# A minibinder against an SRPBCC domain protein

The starting design is a 92-residue minibinder that lays two helices, two strands and nearby loops against its target, an SRPBCC domain-containing protein from Archangium sp. Structures and binding outcomes here all come from computation, and none has been measured.

Target: MSARLLETSWILIDAPADVVWSTLTDFASHRTWDSYVVTWEGEAKVGSRMKLVAMADRRREFKPVVTEVVPARLLRYEHRVLGGVVLRAEHEMIIEPDDGAARCRFIQRERFSGLAVPFAWKAITSSAGPGFERMNRELKTEAEKRFRKP

Starting binder: GRPGEIEAEAISDQPDSVVLVLRFLDIDGNPVTIEKRIPLVDLDKPDDELNLADFQALMEIADELREAFKGQLSEQVRDFFDLLDFVEPYYQ

Structure prediction before any mutation:
Amino acid sequence: MSARLLETSWILIDAPADVVWSTLTDFASHRTWDSYVVTWEGEAKVGSRMKLVAMADRRREFKPVVTEVVPARLLRYEHRVLGGVVLRAEHEMIIEPDDGAARCRFIQRERFSGLAVPFAWKAITSSAGPGFERMNRELKTEAEKRFRKP
Amino acid sequence: GRPGEIEAEAISDQPDSVVLVLRFLDIDGNPVTIEKRIPLVDLDKPDDELNLADFQALMEIADELREAFKGQLSEQVRDFFDLLDFVEPYYQ
Repeated sequence: MSARLLETSWILIDAPADVVWSTLTDFASHRTWDSYVVTWEGEAKVGSRMKLVAMADRRREFKPVVTEVVPARLLRYEHRVLGGVVLRAEHEMIIEPDDGAARCRFIQRERFSGLAVPFAWKAITSSAGPGFERMNRELKTEAEKRFRKP
Repeated sequence: GRPGEIEAEAISDQPDSVVLVLRFLDIDGNPVTIEKRIPLVDLDKPDDELNLADFQALMEIADELREAFKGQLSEQVRDFFDLLDFVEPYYQ
């Protein structure tokens, strides 16, 4: 089965990792500052099923399952189409703290596998990639705002 | 075997294709098996060499699922249709 990786640039955020994490996982707030994931419901808890509404080519709803949580470091979740045989998409939100400084780096990665990947890759890179980059910039703005104005 | 749940499997019996097998209960509770051969696309091949026939097998499966459920779509089937809808504009 073919596999592909979609990855954003790293973005520098002038806030501590724990503030970035609390901003990211304040899922209800995304509707106020996140122009890509406009609805996010659920818990950052392994095994929980979340609901995400993303503004890709249009509004698209996903109900991924959280597969890993490392507070202030990693949120990983996956979406499967027909058990993952047709498509499996594993998404990671990664925070790297800068020890001794009130700042960190943030990146999103998503791995795609399954029979549909060759047919879907152009659509994925045309819409999801730019969306993830926009979300990164908006997370930076919101987290820095919260850090300066607790 | 469970209502609304589709069991999917890919059988690798040839180097250039797999057989996608779907097993489920239709809207009336009857067991259904759908089998379709899906070409394995060489990812090193240029995008302009992908064609409608390579995608058409997935579209045919979608038509069979729509008929089996009489348009009453489970979450699994809606996710599959949403994926195909997302991709289709790149093959028109």

The binder's helix 1 rests on the target's Phe119. Helix 2 runs from the target's Val81 and Leu82 to the helix bearing Ala123, with acidic side chains facing the target's Arg49, Arg58, Arg60 and Lys63. The binder's strands cover the target's Leu82, Val85 and Leu115, and a loop reaches its N-terminus. Every mutation is in the binder, and each mutant is compared with the baseline, the best design so far.

## Helix 2 and its neighbors

Weaker or stronger: the binder with Ala8Ser/Phe86Ile? Weaker, by prediction. Ser8 in strand 1 keeps alanine's packing and adds a hydrogen bond to the backbone of the target's Leu82. In helix 2, however, Phe86 spans the target's Asp57, Arg60, Ala123 and Ile124, whereas Ile86 reaches only Arg60. Losing the broad ring probably outweighs the new bond, though neither mutation is tested alone.

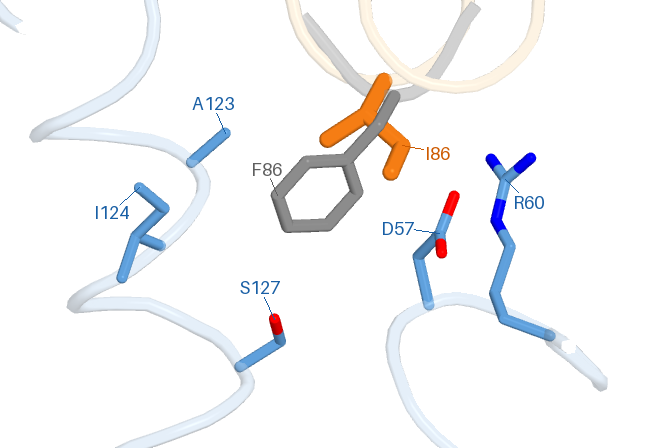
Phe86Ile beside the target's Asp57, Arg60, Ala123, Ile124 and Ser127, with the old side chain gray, the new one orange and target residues blue. Throughout, dashed lines are the polar contacts of just the one model drawn; the description keeps to bonds found in a majority of the models.

Is the interaction likely to be reinforced by Glu75Asp/Phe80Leu? No, it is predicted to stay much as it is. Both sit in helix 2. The shorter Asp75 keeps the salt bridge to the target's Lys63 but loses Arg49. Leu80 still meets the target's Val81, giving up Leu82 and Val86. Each retains its chemical character, and new packing elsewhere may compensate. The baseline stays.

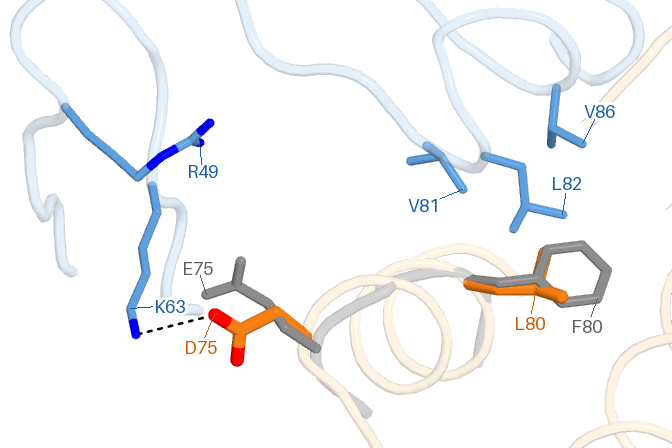
Phe80Leu and Glu75Asp with the target's Arg49, Lys63, Val81, Leu82 and Val86.

Suppose Ile6Gly/Phe80Asn were present. Would this become a poorer binder? Yes, a far poorer one is predicted, with no reliable placement on the target. The binder's loop residue Ile6 and its Phe80 both cover the target's Leu82. Glycine removes a side chain and asparagine brings a polar amide, so this greasy patch plausibly loses too much cover.

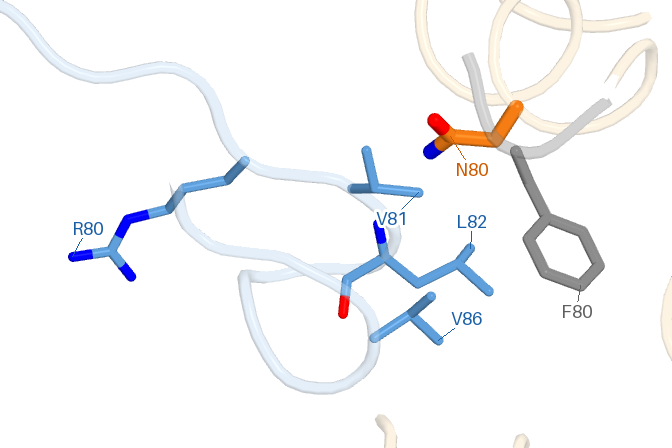
Phe80Asn, laid onto the baseline's pose, near the target's Arg80, Val81, Leu82 and Val86.

Does Asp54Tyr/Leu83Lys make binding weaker or stronger? Much weaker in the prediction, which finds no trustworthy docking. In the baseline, Asp54 of helix 1 lies against the target's Phe119, and Leu83 of helix 2 against its Val81 and Leu87. Burying lysine's charge there should be costly, and the bulky tyrosine may add crowding.

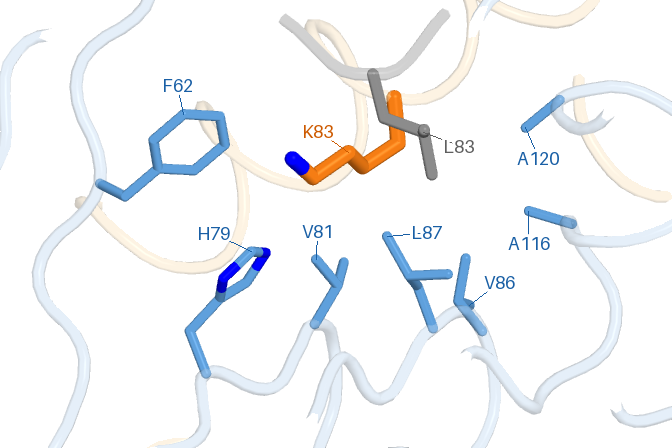
Leu83Lys among the target's Phe62, His79, Val81, Val86, Leu87, Ala116 and Ala120.

Is Glu9Asp/Glu75Leu likely to reinforce the interaction? No, it likely undermines it. Position 9 in strand 1 only grazes the target's Val85 with either acid. Leu75 loses the salt bridges to the target's Arg49 and Lys63 and finds no lasting partner. A hydrophobic side chain seems ill suited to this charged edge, although Asp9 could also disturb its strand.

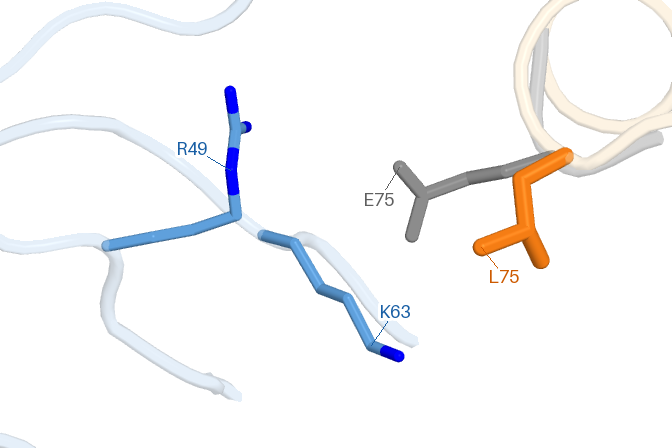
Glu75Leu with the target's Arg49 and Lys63.

## The helices and the hydrophobic patch

Suppose the binder carried Leu43Pro/Leu58Met. Would it bind more poorly? No, it is predicted to bind better, and this mutant becomes the baseline. In helix 1, Leu58 touches only the target's Phe119, while the longer, flexible Met58 also reaches Val86 and Leu115. In the loop, Pro43 gives up leucine's packing on the target's Ser2, Arg4 and Pro118, merely brushing the first two. Methionine's reach is the more visible explanation, but proline may help by stiffening the loop.

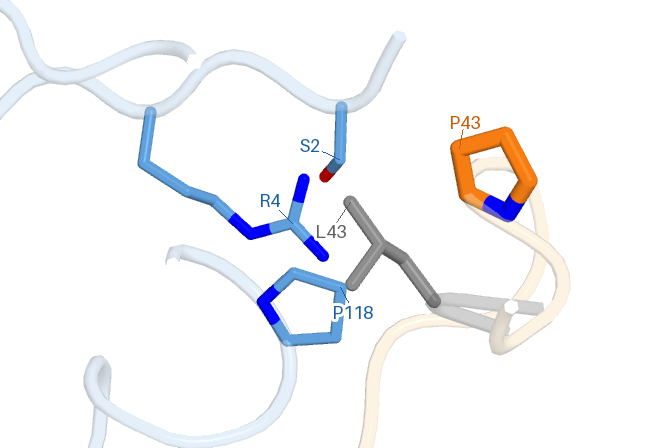
Leu43Pro near the target's Ser2, Arg4 and Pro118.

Weaker or stronger with Asp79Pro/Leu83Pro? Far weaker, as modelled, and the binder's position becomes uncertain. The baseline's Asp79 rests on the target's His79, and its Leu83 on the target's Leu87. Proline lacks the backbone hydrogen that a helix needs, so two prolines a turn apart probably distort helix 2.

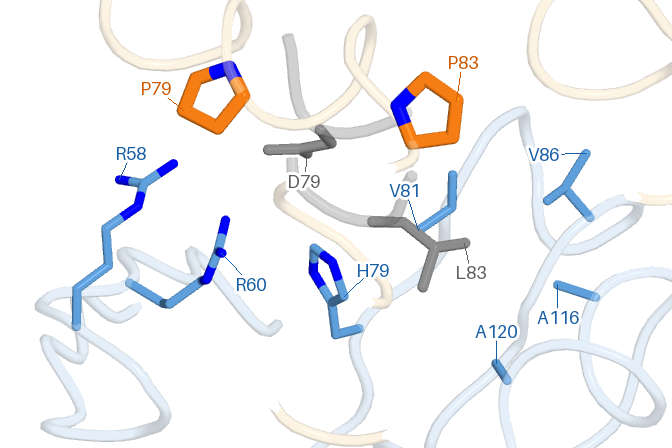
Leu83Pro and Asp79Pro, laid onto the baseline's pose, with the target's Arg58, Arg60, His79, Val81, Val86, Ala116 and Ala120.

Would Val18Glu/Leu83Gln be expected to reinforce the interaction? No, to undermine it severely, leaving no dependable bound structure. Val18 in strand 2 covers the target's Leu115, and the binder's Leu83 meets the target's Leu87. Leucines offer no hydrogen bonds through their side chains, so the acid and amide would presumably shed water for little return.

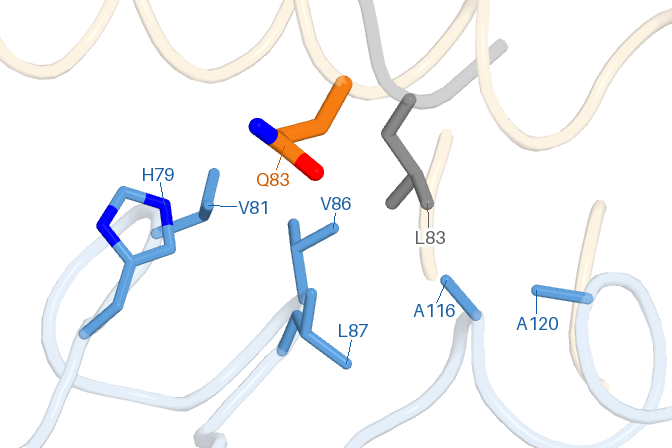
Leu83Gln with the target's His79, Val81, Val86, Leu87, Ala116 and Ala120.

Suppose Phe55Leu/Val87Leu were introduced. Would the binder be poorer? Yes, much poorer by prediction. Phe55 in helix 1 packs against the target's Phe119, a contact Leu55 cannot sustain. The binder's Leu87 in helix 2 meets the target's Phe119 and Ala120, as valine does. The lost ring-to-ring packing is the likelier cause, though the larger residue at 87 may also fit badly.

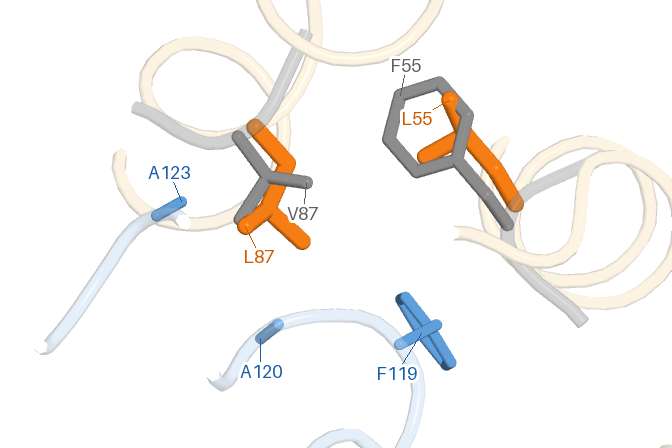
Val87Leu and Phe55Leu around the target's Phe119, Ala120 and Ala123.

Is binding weaker or stronger with Leu22Lys/Met58Gln? It is computed to be far weaker, with no convincing arrangement of the pair. Leu22 in strand 2 covers the target's Leu82, and Met58 joins the target's Val86, Leu115 and Phe119. Glutamine has about methionine's length but a polar tip, and lysine is charged, so both probably mismatch these nonpolar surfaces.

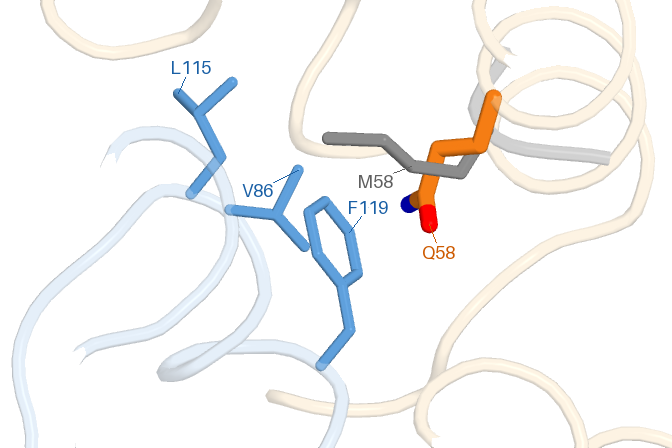
Met58Gln beside the target's Val86, Leu115 and Phe119.

## The polar rim

Is the interaction likely to gain from Glu75Gln/Asp85Thr? No, it is likely left about the same, and the baseline holds. Gln75 only skims the target's Lys63, where glutamate forms a salt bridge. Also in helix 2, Thr85 trades salt bridges with the target's Arg58 and Arg60 for a hydrogen bond to Arg60, and removes a negative charge from beside the target's Asp57. That relief may offset the losses. Position 75 appears to need polarity more than charge.

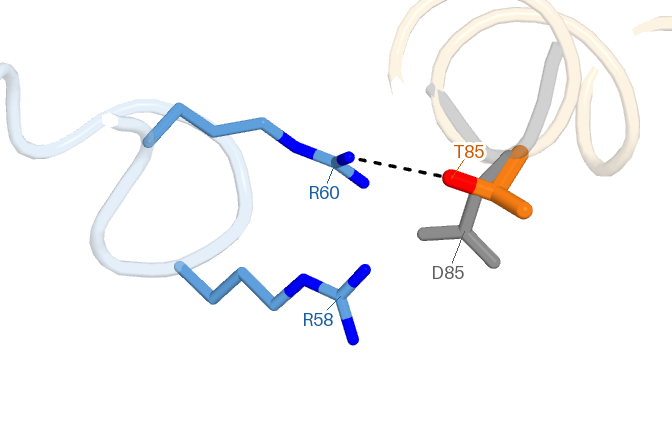
Asp85Thr with the target's Arg58 and Arg60.

Suppose Asp54Asn/Gln76Ala were present. Would that make a poorer binder? No, a better one is predicted, and both mutations join the baseline. Asn54 lies on the target's Phe119 just as aspartate does, and position 76 in helix 2 hardly touches the target before or after. Elsewhere, the binder's Asn51 now packs on Phe119 and its Val41 hydrogen-bonds to the backbone of the target's Ser2, while some polar contacts with the target's Arg58 and Arg60 lapse. A neutral amide may sit more easily beside the ring, and alanine favors helices, but their shares cannot be separated.

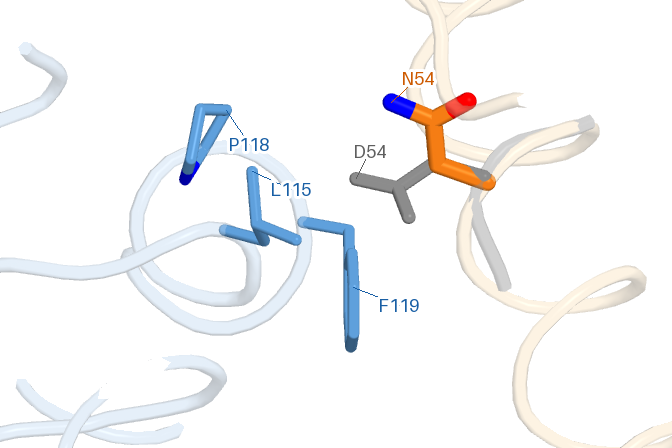
Asp54Asn beside the target's Leu115, Pro118 and Phe119.

## The loop and the surroundings of Phe119

Weaker or stronger: the binder with Pro43Ile/Leu84Tyr? Much weaker, according to the prediction. Ile43 keeps the backbone hydrogen bond that Pro43 now makes to the target's Arg4, and extends its packing to Ser2, Val117 and Pro118. In helix 2, Leu84 grazes the target's Phe119, while Tyr84 makes no stable contact. The interface contacts do not explain so large a drop, and strain within the binder is one possibility.

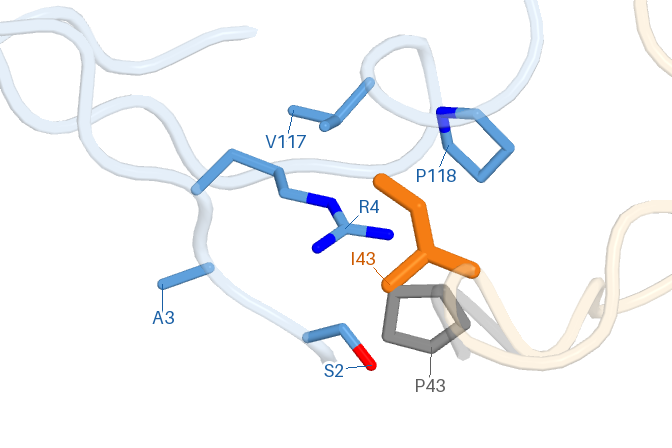
Pro43Ile with the target's Ser2, Ala3, Arg4, Val117 and Pro118.

Is Met58Arg/Phe86Leu likely to strengthen the interaction? No, it is expected to undermine it badly. The binder's Arg58 keeps the target's Phe119 but loses Val86 and Leu115, bringing charge to a hydrophobic site. Leu86 retains the target's Arg60 and Ala123 but falls short of Ile124 and Ser127. As with isoleucine earlier, an aliphatic side chain seems unable to replace the ring.

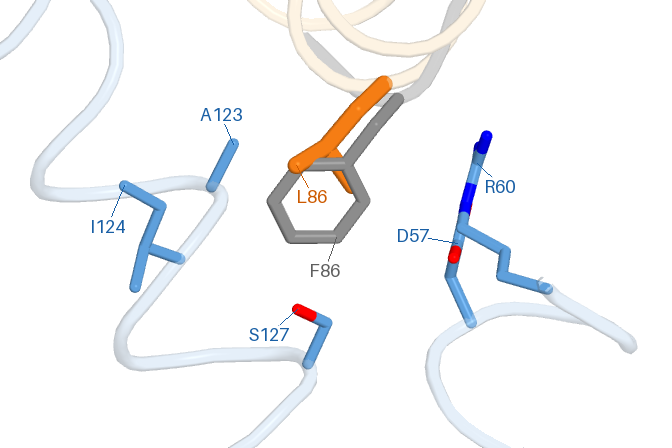
Phe86Leu near the target's Asp57, Arg60, Ala123, Ile124 and Ser127.

Suppose Ile6Trp/Met58Leu were made. Would the binder become poorer? Yes, it is modelled as poorer. Trp6 meets the target's Leu82 as isoleucine does, gaining no partner for its bulk. Leucine at 58 again reaches only the target's Phe119, losing Val86 and Leu115. This supports the value of methionine's reach, although tryptophan may share the responsibility.

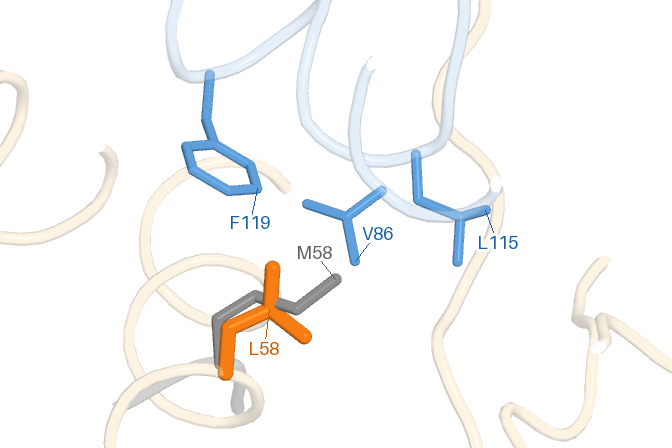
Met58Leu with the target's Val86, Leu115 and Phe119.

Does Leu83Met/Leu84Gln leave binding weaker or stronger? Weaker, in the computed comparison. Met83 keeps the target's Leu87 and adds Val86, Ala116 and Phe119, while Gln84, like leucine, only brushes Phe119. The binder's Val41 loses its hydrogen bond to the target's Ser2, but new salt bridges appear, so contacts explain little. Leu84 may support the binder's own fold, which would also fit the result with tyrosine.

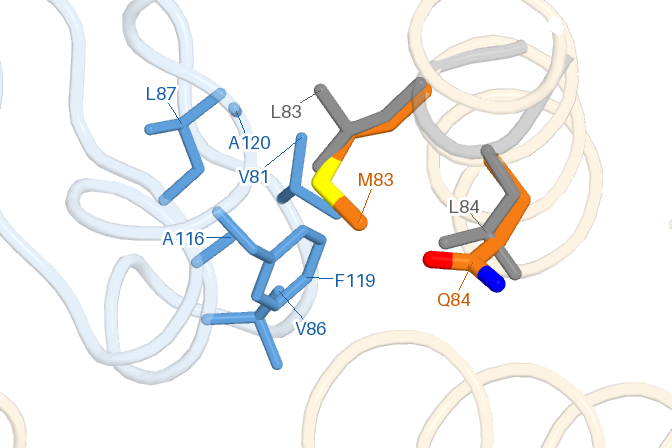
Leu83Met and Leu84Gln with the target's Val81, Val86, Leu87, Ala116, Phe119 and Ala120.

## What this target wants

The best design carries Leu43Pro/Asp54Asn/Leu58Met/Gln76Ala. It is predicted to bind better than the start, with a confidently modelled interface.

Final binder: GRPGEIEAEAISDQPDSVVLVLRFLDIDGNPVTIEKRIPLVDPDKPDDELNLANFQAMMEIADELREAFKGQLSEAVRDFFDLLDFVEPYYQ

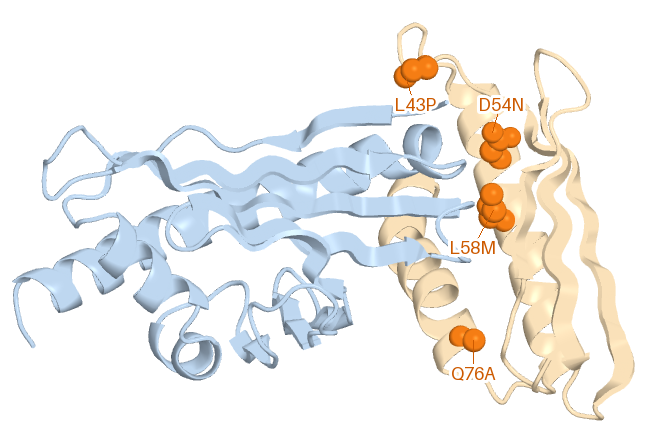
The final complex, with the target pale blue, the binder pale orange and the side chains that differ from the start as orange spheres.

Because the mutations come in pairs, preferences at single positions remain inferences. The predictions favor enclosing the target's Phe119 with the binder's aromatic Phe55 and Tyr91, compact Val87, neutral Asn51 and Asn54, and a Met58 long enough to reach the target's Val86 and Leu115 as well. They favor hydrophobic cover from the binder's Ile6, Val18, Leu22 and Leu83, phenylalanine or leucine at 80, and an aromatic ring at 86 spanning the target's Arg60 and Ile124.

At the rim, the predictions accept acidic or neutral polar side chains at binder positions 75 and 85, and favor keeping Pro43, Ala76 and Leu84. They argue against charged or polar groups on the hydrophobic patch, prolines within helix 2, smaller replacements for Phe55 or Phe86, and larger side chains chosen merely to touch more of the target.